A binder to this site on the small ribosomal subunit protein uS3 of Staphylococcus aureus faces a mixed surface. Leucines and aromatic rings lie among acidic and basic side chains, so covering the nonpolar groups also means accommodating the charges around them.

The target sequence is: MGQKINPIGLRVGIIRDWEAKWYAEKDFASLLHEDLKIRKFIDNELKEASVSHVEIERAANRINIAIHTGKPGMVIGKGGSEIEKLRNKLNALTDKKVHINVIEIKKVDLDARLVAENIARQLENRASFRRVQKQAITRAMKLGAKGIKTQVSGRLGGADIARAEQYSEGTVPLHTLRADIDYAHAEADTTYGKLGVKVWIYRGEVLPTKNTSGGGK

The starting design is a 90-residue helical minibinder: PSLEELLEDEDFYKELFRFFREKFFGPDGGGGEYSDPRELTFDAFLRIMREFLRRKKGMDVDFDKIDSYLLYEMLRTTWEHIRRFLVRMQ

In silico complex, binder last:
Amino acid sequence: MGQKINPIGLRVGIIRDWEAKWYAEKDFASLLHEDLKIRKFIDNELKEASVSHVEIERAANRINIAIHTGKPGMVIGKGGSEIEKLRNKLNALTDKKVHINVIEIKKVDLDARLVAENIARQLENRASFRRVQKQAITRAMKLGAKGIKTQVSGRLGGADIARAEQYSEGTVPLHTLRADIDYAHAEADTTYGKLGVKVWIYRGEVLPTKNTSGGGK
Amino acid sequence: PSLEELLEDEDFYKELFRFFREKFFGPDGGGGEYSDPRELTFDAFLRIMREFLRRKKGMDVDFDKIDSYLLYEMLRTTWEHIRRFLVRMQ
């Protein structure tokens, strides 16, 4: 009974000293580098599929990738043809087995990346930079956002001098480590140059939700 | 080299992690400038990253002027990994 009082403590004492020094330096760089390669590849391959974010979970010799998208049909393709192509390409980037899940984003107007990309695409089509920001704010607040801030920067309306304009509604507490602020940055390629778009959405305190999971489907 | 090129170099991340480790634990583990890696905000990460680039790479990067979503995602991913690993070392 006494020998097993703290098996975690024994492993932590010996393993933490060795693995913390060795694992923190060696495994950190390798894992981060691989993660960034995967994220860069997915961003390039799925430019038009309204991908909000990618979650990477690692197990022994396996990488589980969850792709959160507003257009899951574009990621999956007819009969799963597009997602199978993507999986094969990702398996070529790593020596680990890659599995891909597609997760639908139902409230796209509460997703900071999707809102920022939508604003950027409208700006490329010469929409009013004031109107598109105010409309994005209205849609987010209607869906229950606690706060939203938008900012567009660059040669707004084709002006000679670059400037930034921002709009906000509600509360956006910017100095928190919690995952309750959804932030994204997007670019609009206009005839006058690039415009920057920034979106902050505060959805309130994040509470654990039941896994009602499309992942079981 | 540009920031994008540095972020594709695995050895860069080793140097970067050591800099953050020293900020939180000191050069010998006896205590650093910051006390709790769980309180490492993304803004604080960018300030320390800017200091690292200036002191160790001779670069002064204004992160408010970065307009690339891919570069922003690389920085956010780096921050999340550094924060996780520093917390595990605690």

All structures and outcomes described here come from a structural model and are plausible but untested predictions.

The first round introduces E10Q in helix 2 and S68Y and Y69W in helix 4, and is predicted to be neutral. Neither the starting design nor the variant docks in a reliable position, so there are no contacts to compare. The start remains the working design.

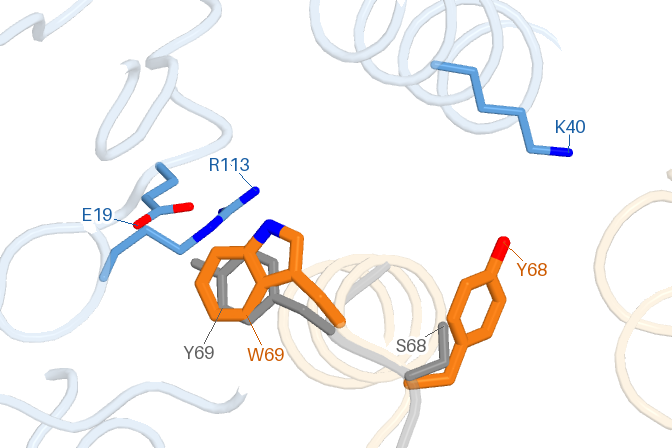
Y69W and S68Y (old side chains gray, new orange) near target E19, K40 and R113 (blue), with the old binder overlaid on the new pose. Here and below, any dashes link polar atoms that lie close in one sampled model; the discussion ignores those that don't recur across predictions.

With Y13Q, K14R and L70R, predicted affinity increases sharply, and all three are kept. A defined interface appears: on helix 2, Q13 lies against target A29, L32 and H33, and R14 against target E25 and A29, while R70 on helix 4 reaches target K40. Long polar side chains may suit this surface because they can pack while leaving their tips solvated, but no single substitution can be credited.

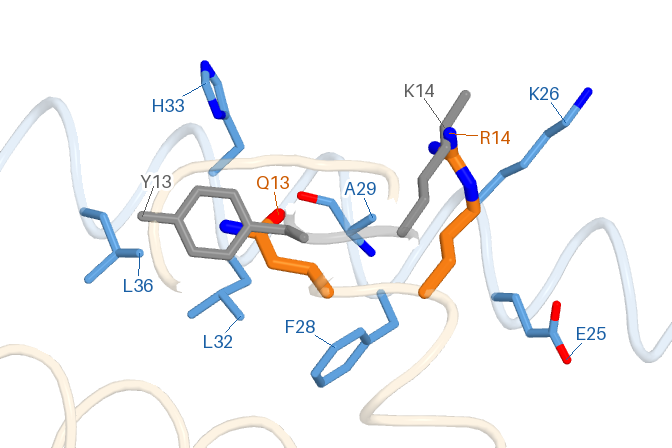
Y13Q and K14R beside target E25, A29, L32 and H33.

Y69L, W79L and F85H leave computed binding about level and are dropped. H85 gains a hydrogen bond to target D27 but gives up target L31, and L69 loses the tyrosine's hydrogen bond to the backbone of target S52. Position 79 hardly participates in either form. The gains and losses may cancel.

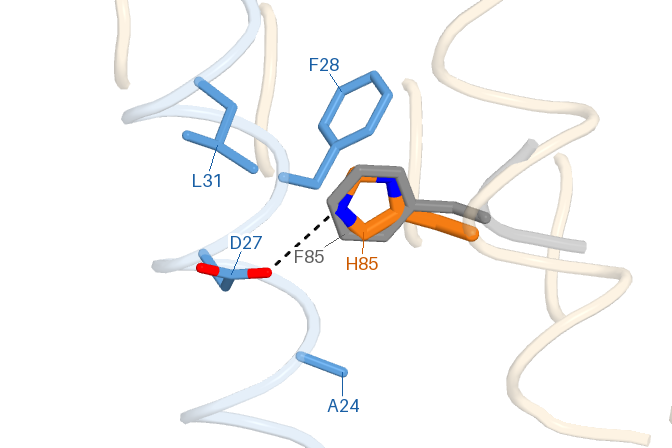
F85H near target D27, F28 and L31.

The combination of P27E, E73R and T77V ranks higher and becomes the working design. V77 gives up threonine's hydrogen bond to target R39 but still packs against that residue and target L36, a reasonable setting for a small nonpolar group. Position 73 goes from sitting near a like charge, target D43, to resting on target Y183, and loop residue 27 stays peripheral. Their separate contributions are unresolved.

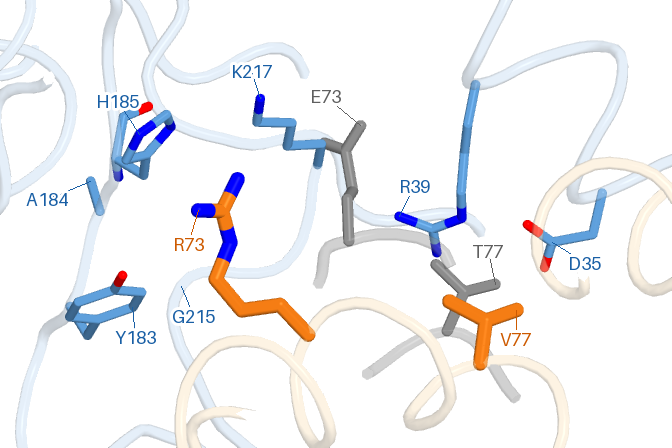
T77V and E73R with target D35, R39 and Y183.

D43E and H81Y are together predicted to be beneficial and are carried forward. Y81 preserves histidine's contacts with target L31, L32 and D35, including the hydrogen bond to the aspartate, and adds a hydrogen bond to target R58. On helix 3, E43 loses its predecessor's salt bridge to target R178. The larger ring is a plausible source of the gain, although it is not tested alone and the pose shifts.

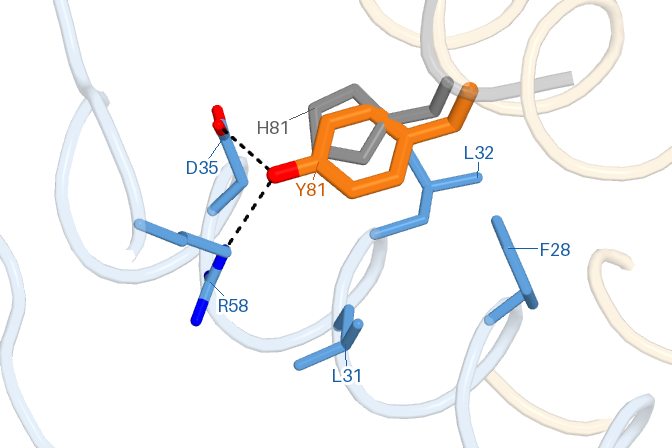
H81Y among target L31, L32, D35 and R58.

After R14M, R73Q and T78S, computed binding probably goes down, so the working design stands. R73, which now lies near the like-charged target R113, gives way to a glutamine that hydrogen-bonds to the backbone of target Y183. However, serine lacks threonine's methyl group and only grazes target L32, which binder F17 also leaves. Poorer coverage of that leucine may outweigh the new bond.

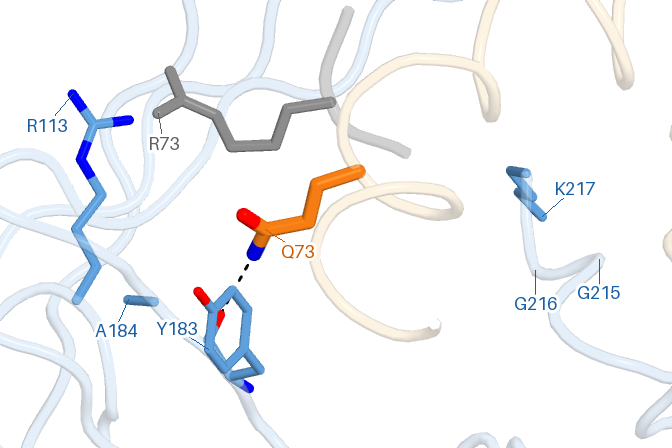
R73Q near target R113, Y183 and A184.

E8W, R73N and R84M are predicted to be strongly deleterious and are discarded. On helix 1, W8 lies across target H33, L36 and K40, but the glutamate's salt bridge to that lysine and its backbone hydrogen bond to that histidine are gone. N73 and M84 make little or no contact. The lost polar interactions are a likely cause, though not an isolated one.

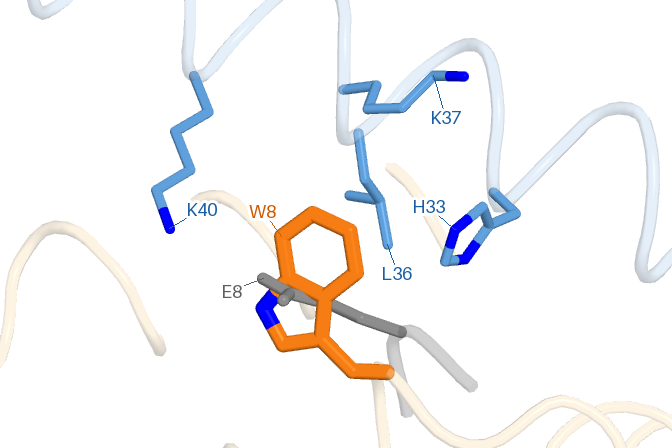
E8W beside target H33, L36 and K40.

Pairing R21L with R73E makes little difference to predicted affinity, and neither is kept. E73 replaces the unfavorable proximity to target R113 with a salt bridge to target R39. Meanwhile, binder position 21 trades its salt bridge to target E25 for packing on target K21, so one ion pair may compensate for the other.

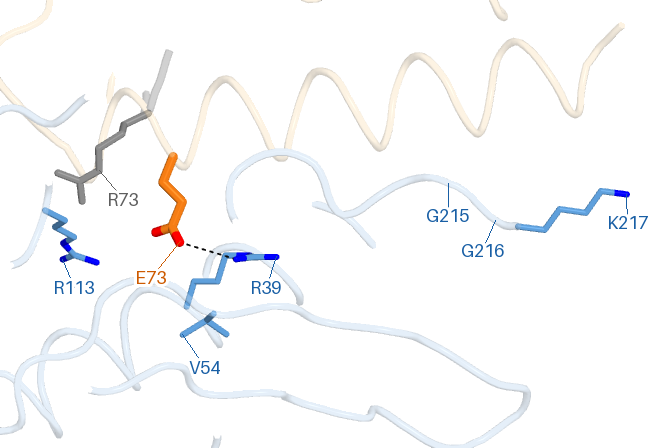
R73E with target R39 and R113.

A round of R14M, R70Y and R73E also ranks level, leaving the working design in place. R70 had been lying against target H185 and pairing with target E187, whereas Y70 rests on target K40. E73 again pairs with target R39, and M14 moves from target A29 to target E25 and K26. These new contacts may offset those lost.

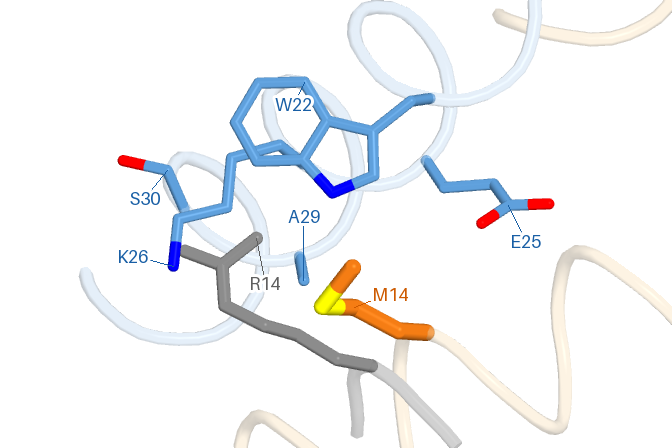
R14M near target E25, K26 and A29.

Predicted affinity decreases with E10T, R73E and T78Y, which are rejected. T10 still touches target H33 and Y78 still touches target L32, but in the shifted pose E73 has no stable partner and binder Q13 loses its packing on target H33. Since R73E appeared in two neutral rounds, suspicion falls on the other substitutions, perhaps on a poor fit of the bulky tyrosine.

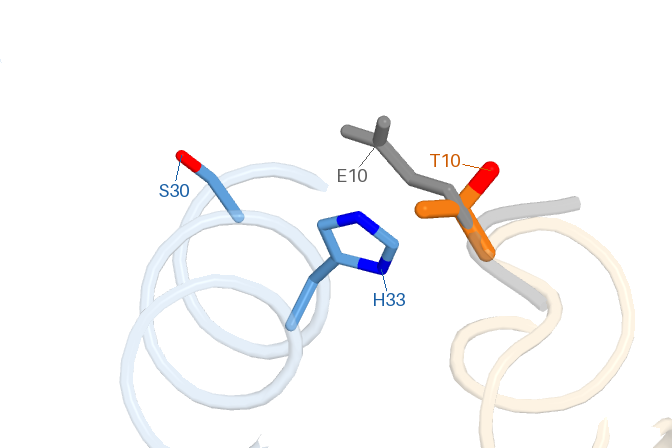
E10T beside target S30 and H33.

Q13L, R14K and S68D are neutral in the model and are not adopted. L13 cannot form glutamine's hydrogen bond to target H33, yet it covers target A29, L32 and H33. K14 conserves the positive charge, and D68 stays off the interface. Packing at position 13 may be able to stand in for the hydrogen bond.

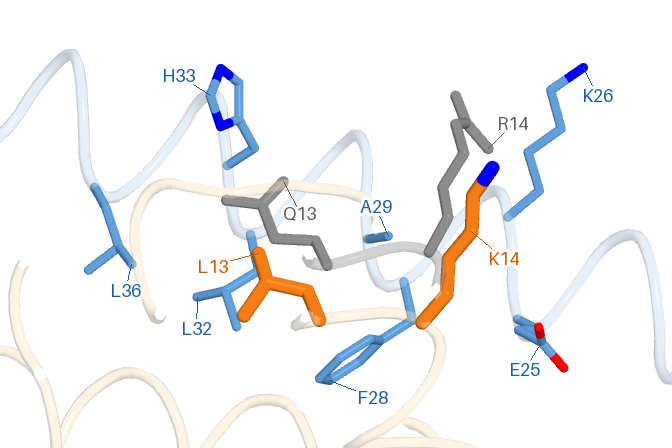
Q13L and R14K with target E25, K26, A29, L32 and H33.

When Q13L comes with R70N and R73Q, the design ranks lower and is set aside. L13 makes the same contacts as in the preceding round, which points to helix 4 as the likelier cause. There, the short N70 loses both target H185 and the salt bridge to target E187 with almost nothing in return, and Q73 only brushes target Y183.

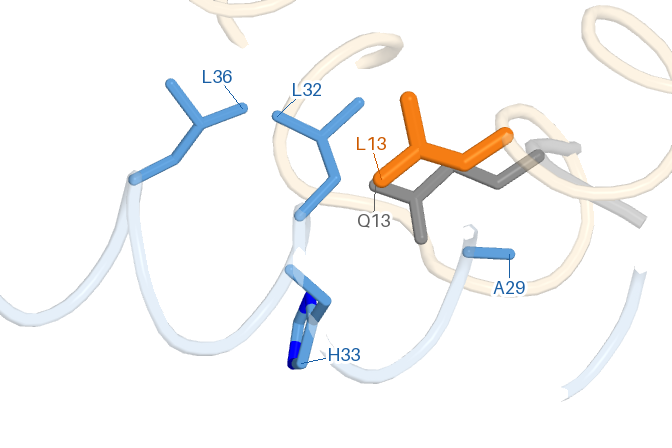
Q13L against target A29, L32 and H33.

R73E with V77I is predicted to be deleterious, with some doubt, and is not retained. The larger I77 keeps target L36 and R39 but exchanges target D35 for target N211, while E73 lands near the like-charged target D43. The added bulk may seat helix 4 less well, although the contacts do not settle this.

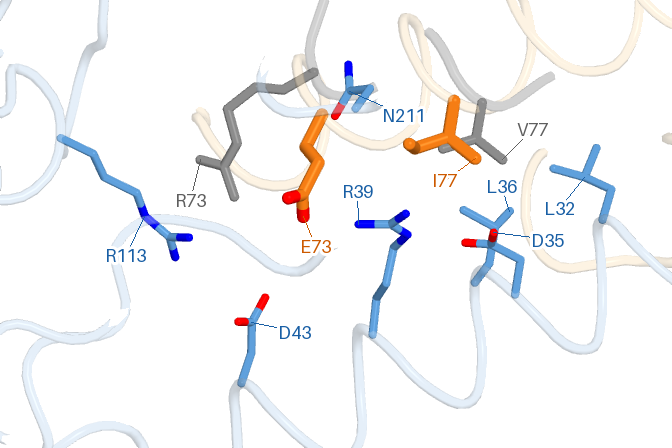
V77I and R73E near target L36, R39, D43 and N211.

Computed binding goes down steeply with T78F, Y81L and R84L, and all are discarded. The binder adopts a different pose, with F78 on target L36 and L84 scarcely engaged. L81 touches target L32 and L36 but cannot make tyrosine's hydrogen bonds to target D35 and R58. Making this face more hydrophobic apparently does not compensate for changing its shape.

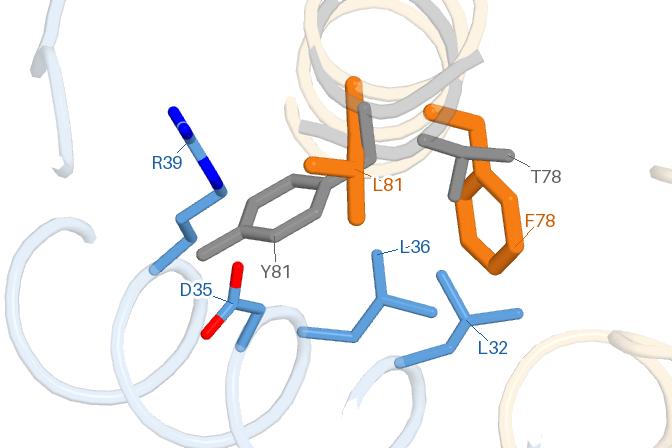
Y81L and T78F near target L32, D35 and L36, with the old binder overlaid on the new pose.

The variant carrying R70T and V77H ranks lower, and the working design is unchanged. Both new residues form hydrogen bonds, T70 to target Y183 and H77 to the backbone of target K217. These seem a poor exchange for arginine's salt bridge to target E187 and valine's packing against target D35 and L36.

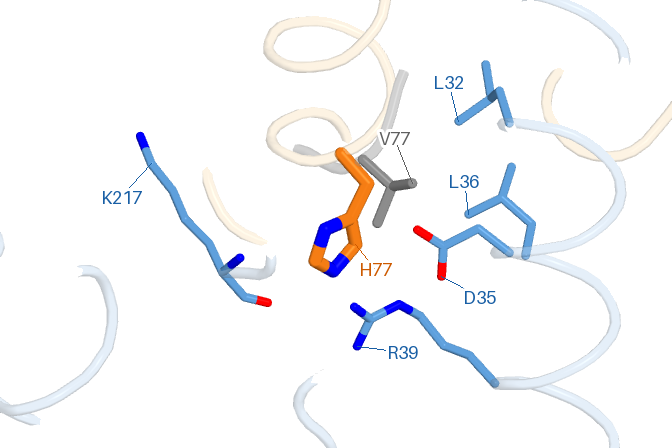
V77H with target D35, L36, R39 and K217.

Q13L, R70E and R73Q decrease predicted affinity and are dropped. L13 still finds nonpolar partners in target F28, A29 and L32, but Q73 makes no lasting contact. E70 reverses the charge that complemented target E187 and largely leaves the interface, which may explain the decline.

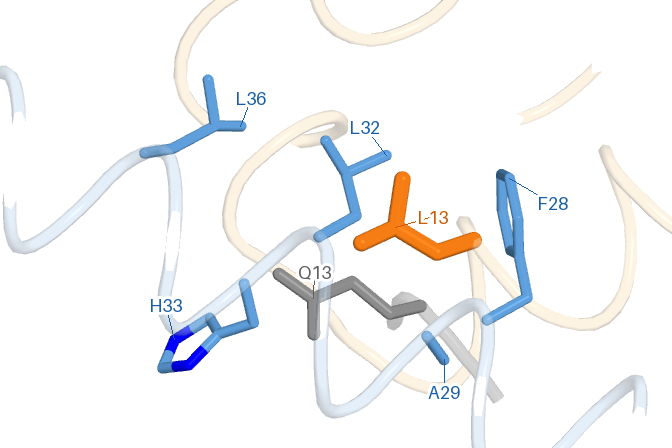
Q13L near target F28, A29, L32 and H33.

With R14M, R73Q and Y81F, computed binding is essentially unchanged, and the substitutions are not kept. M14 lies on target E25 and K26, and Q73 makes only glancing contacts. F81 loses the hydrogen bonds to target D35 and R58 but packs against target F28, L31, L32 and D35, suggesting that the ring matters more than its hydroxyl.

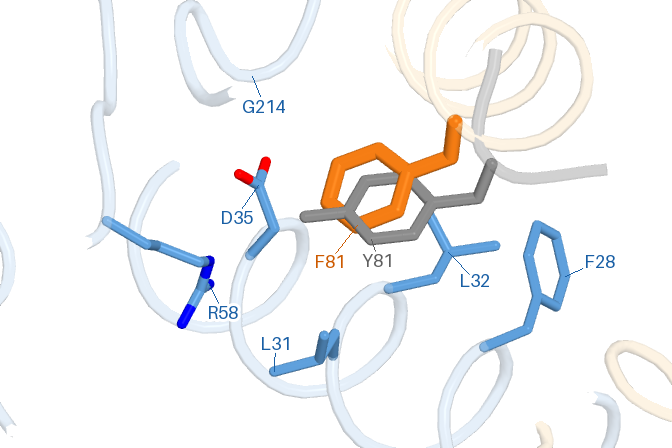
Y81F among target F28, L31, L32, D35 and R58.

The best design carries Y13Q, K14R, P27E, D43E, L70R, E73R, T77V and H81Y. It ranks far higher than the start and has a confidently predicted interface.

Its sequence is: PSLEELLEDEDFQRELFRFFREKFFGEDGGGGEYSDPRELTFEAFLRIMREFLRRKKGMDVDFDKIDSYRLYRMLRVTWEYIRRFLVRMQ

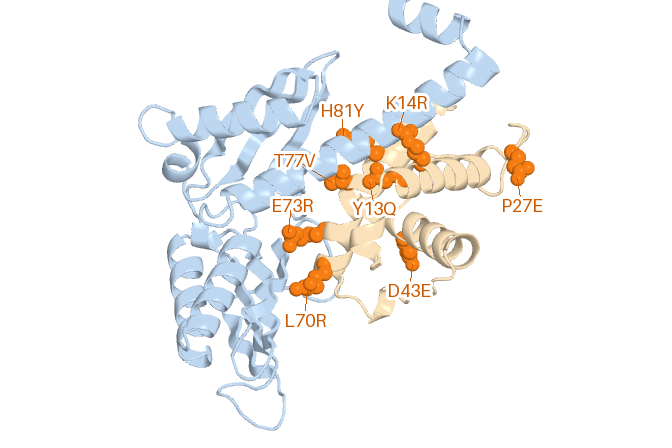
The whole complex, with the target pale blue, the binder pale orange and side chains that differ from the start as orange spheres.

The predictions favor a binder that covers the target helix from F28 to K40 and places complementary charges around it. Because substitutions came in groups, the preferences at individual positions are inferences. At the center, the model prefers tyrosine or phenylalanine at binder position 81, over target L31 and L32, supported by the compact, branched V77 and T78. On helix 2, glutamine or leucine at 13 and arginine, lysine or methionine at 14 appear acceptable. Binder F17 and F85 add packing on target F28.

At the edges, the predictions favor an acid at binder position 8, facing target K40, and a large residue at 70, either arginine pairing with target E187 or possibly tyrosine. Binder D67 pairs with target K198 and binder Y69 lies along the target strand from Y183 to H185, while position 73 tolerates either charge. The changes to avoid are those that accompany lower predicted affinity: short or acidic residues at 70, larger ones at 77, serine or aromatics at 78, leucine at 81 and tryptophan at 8.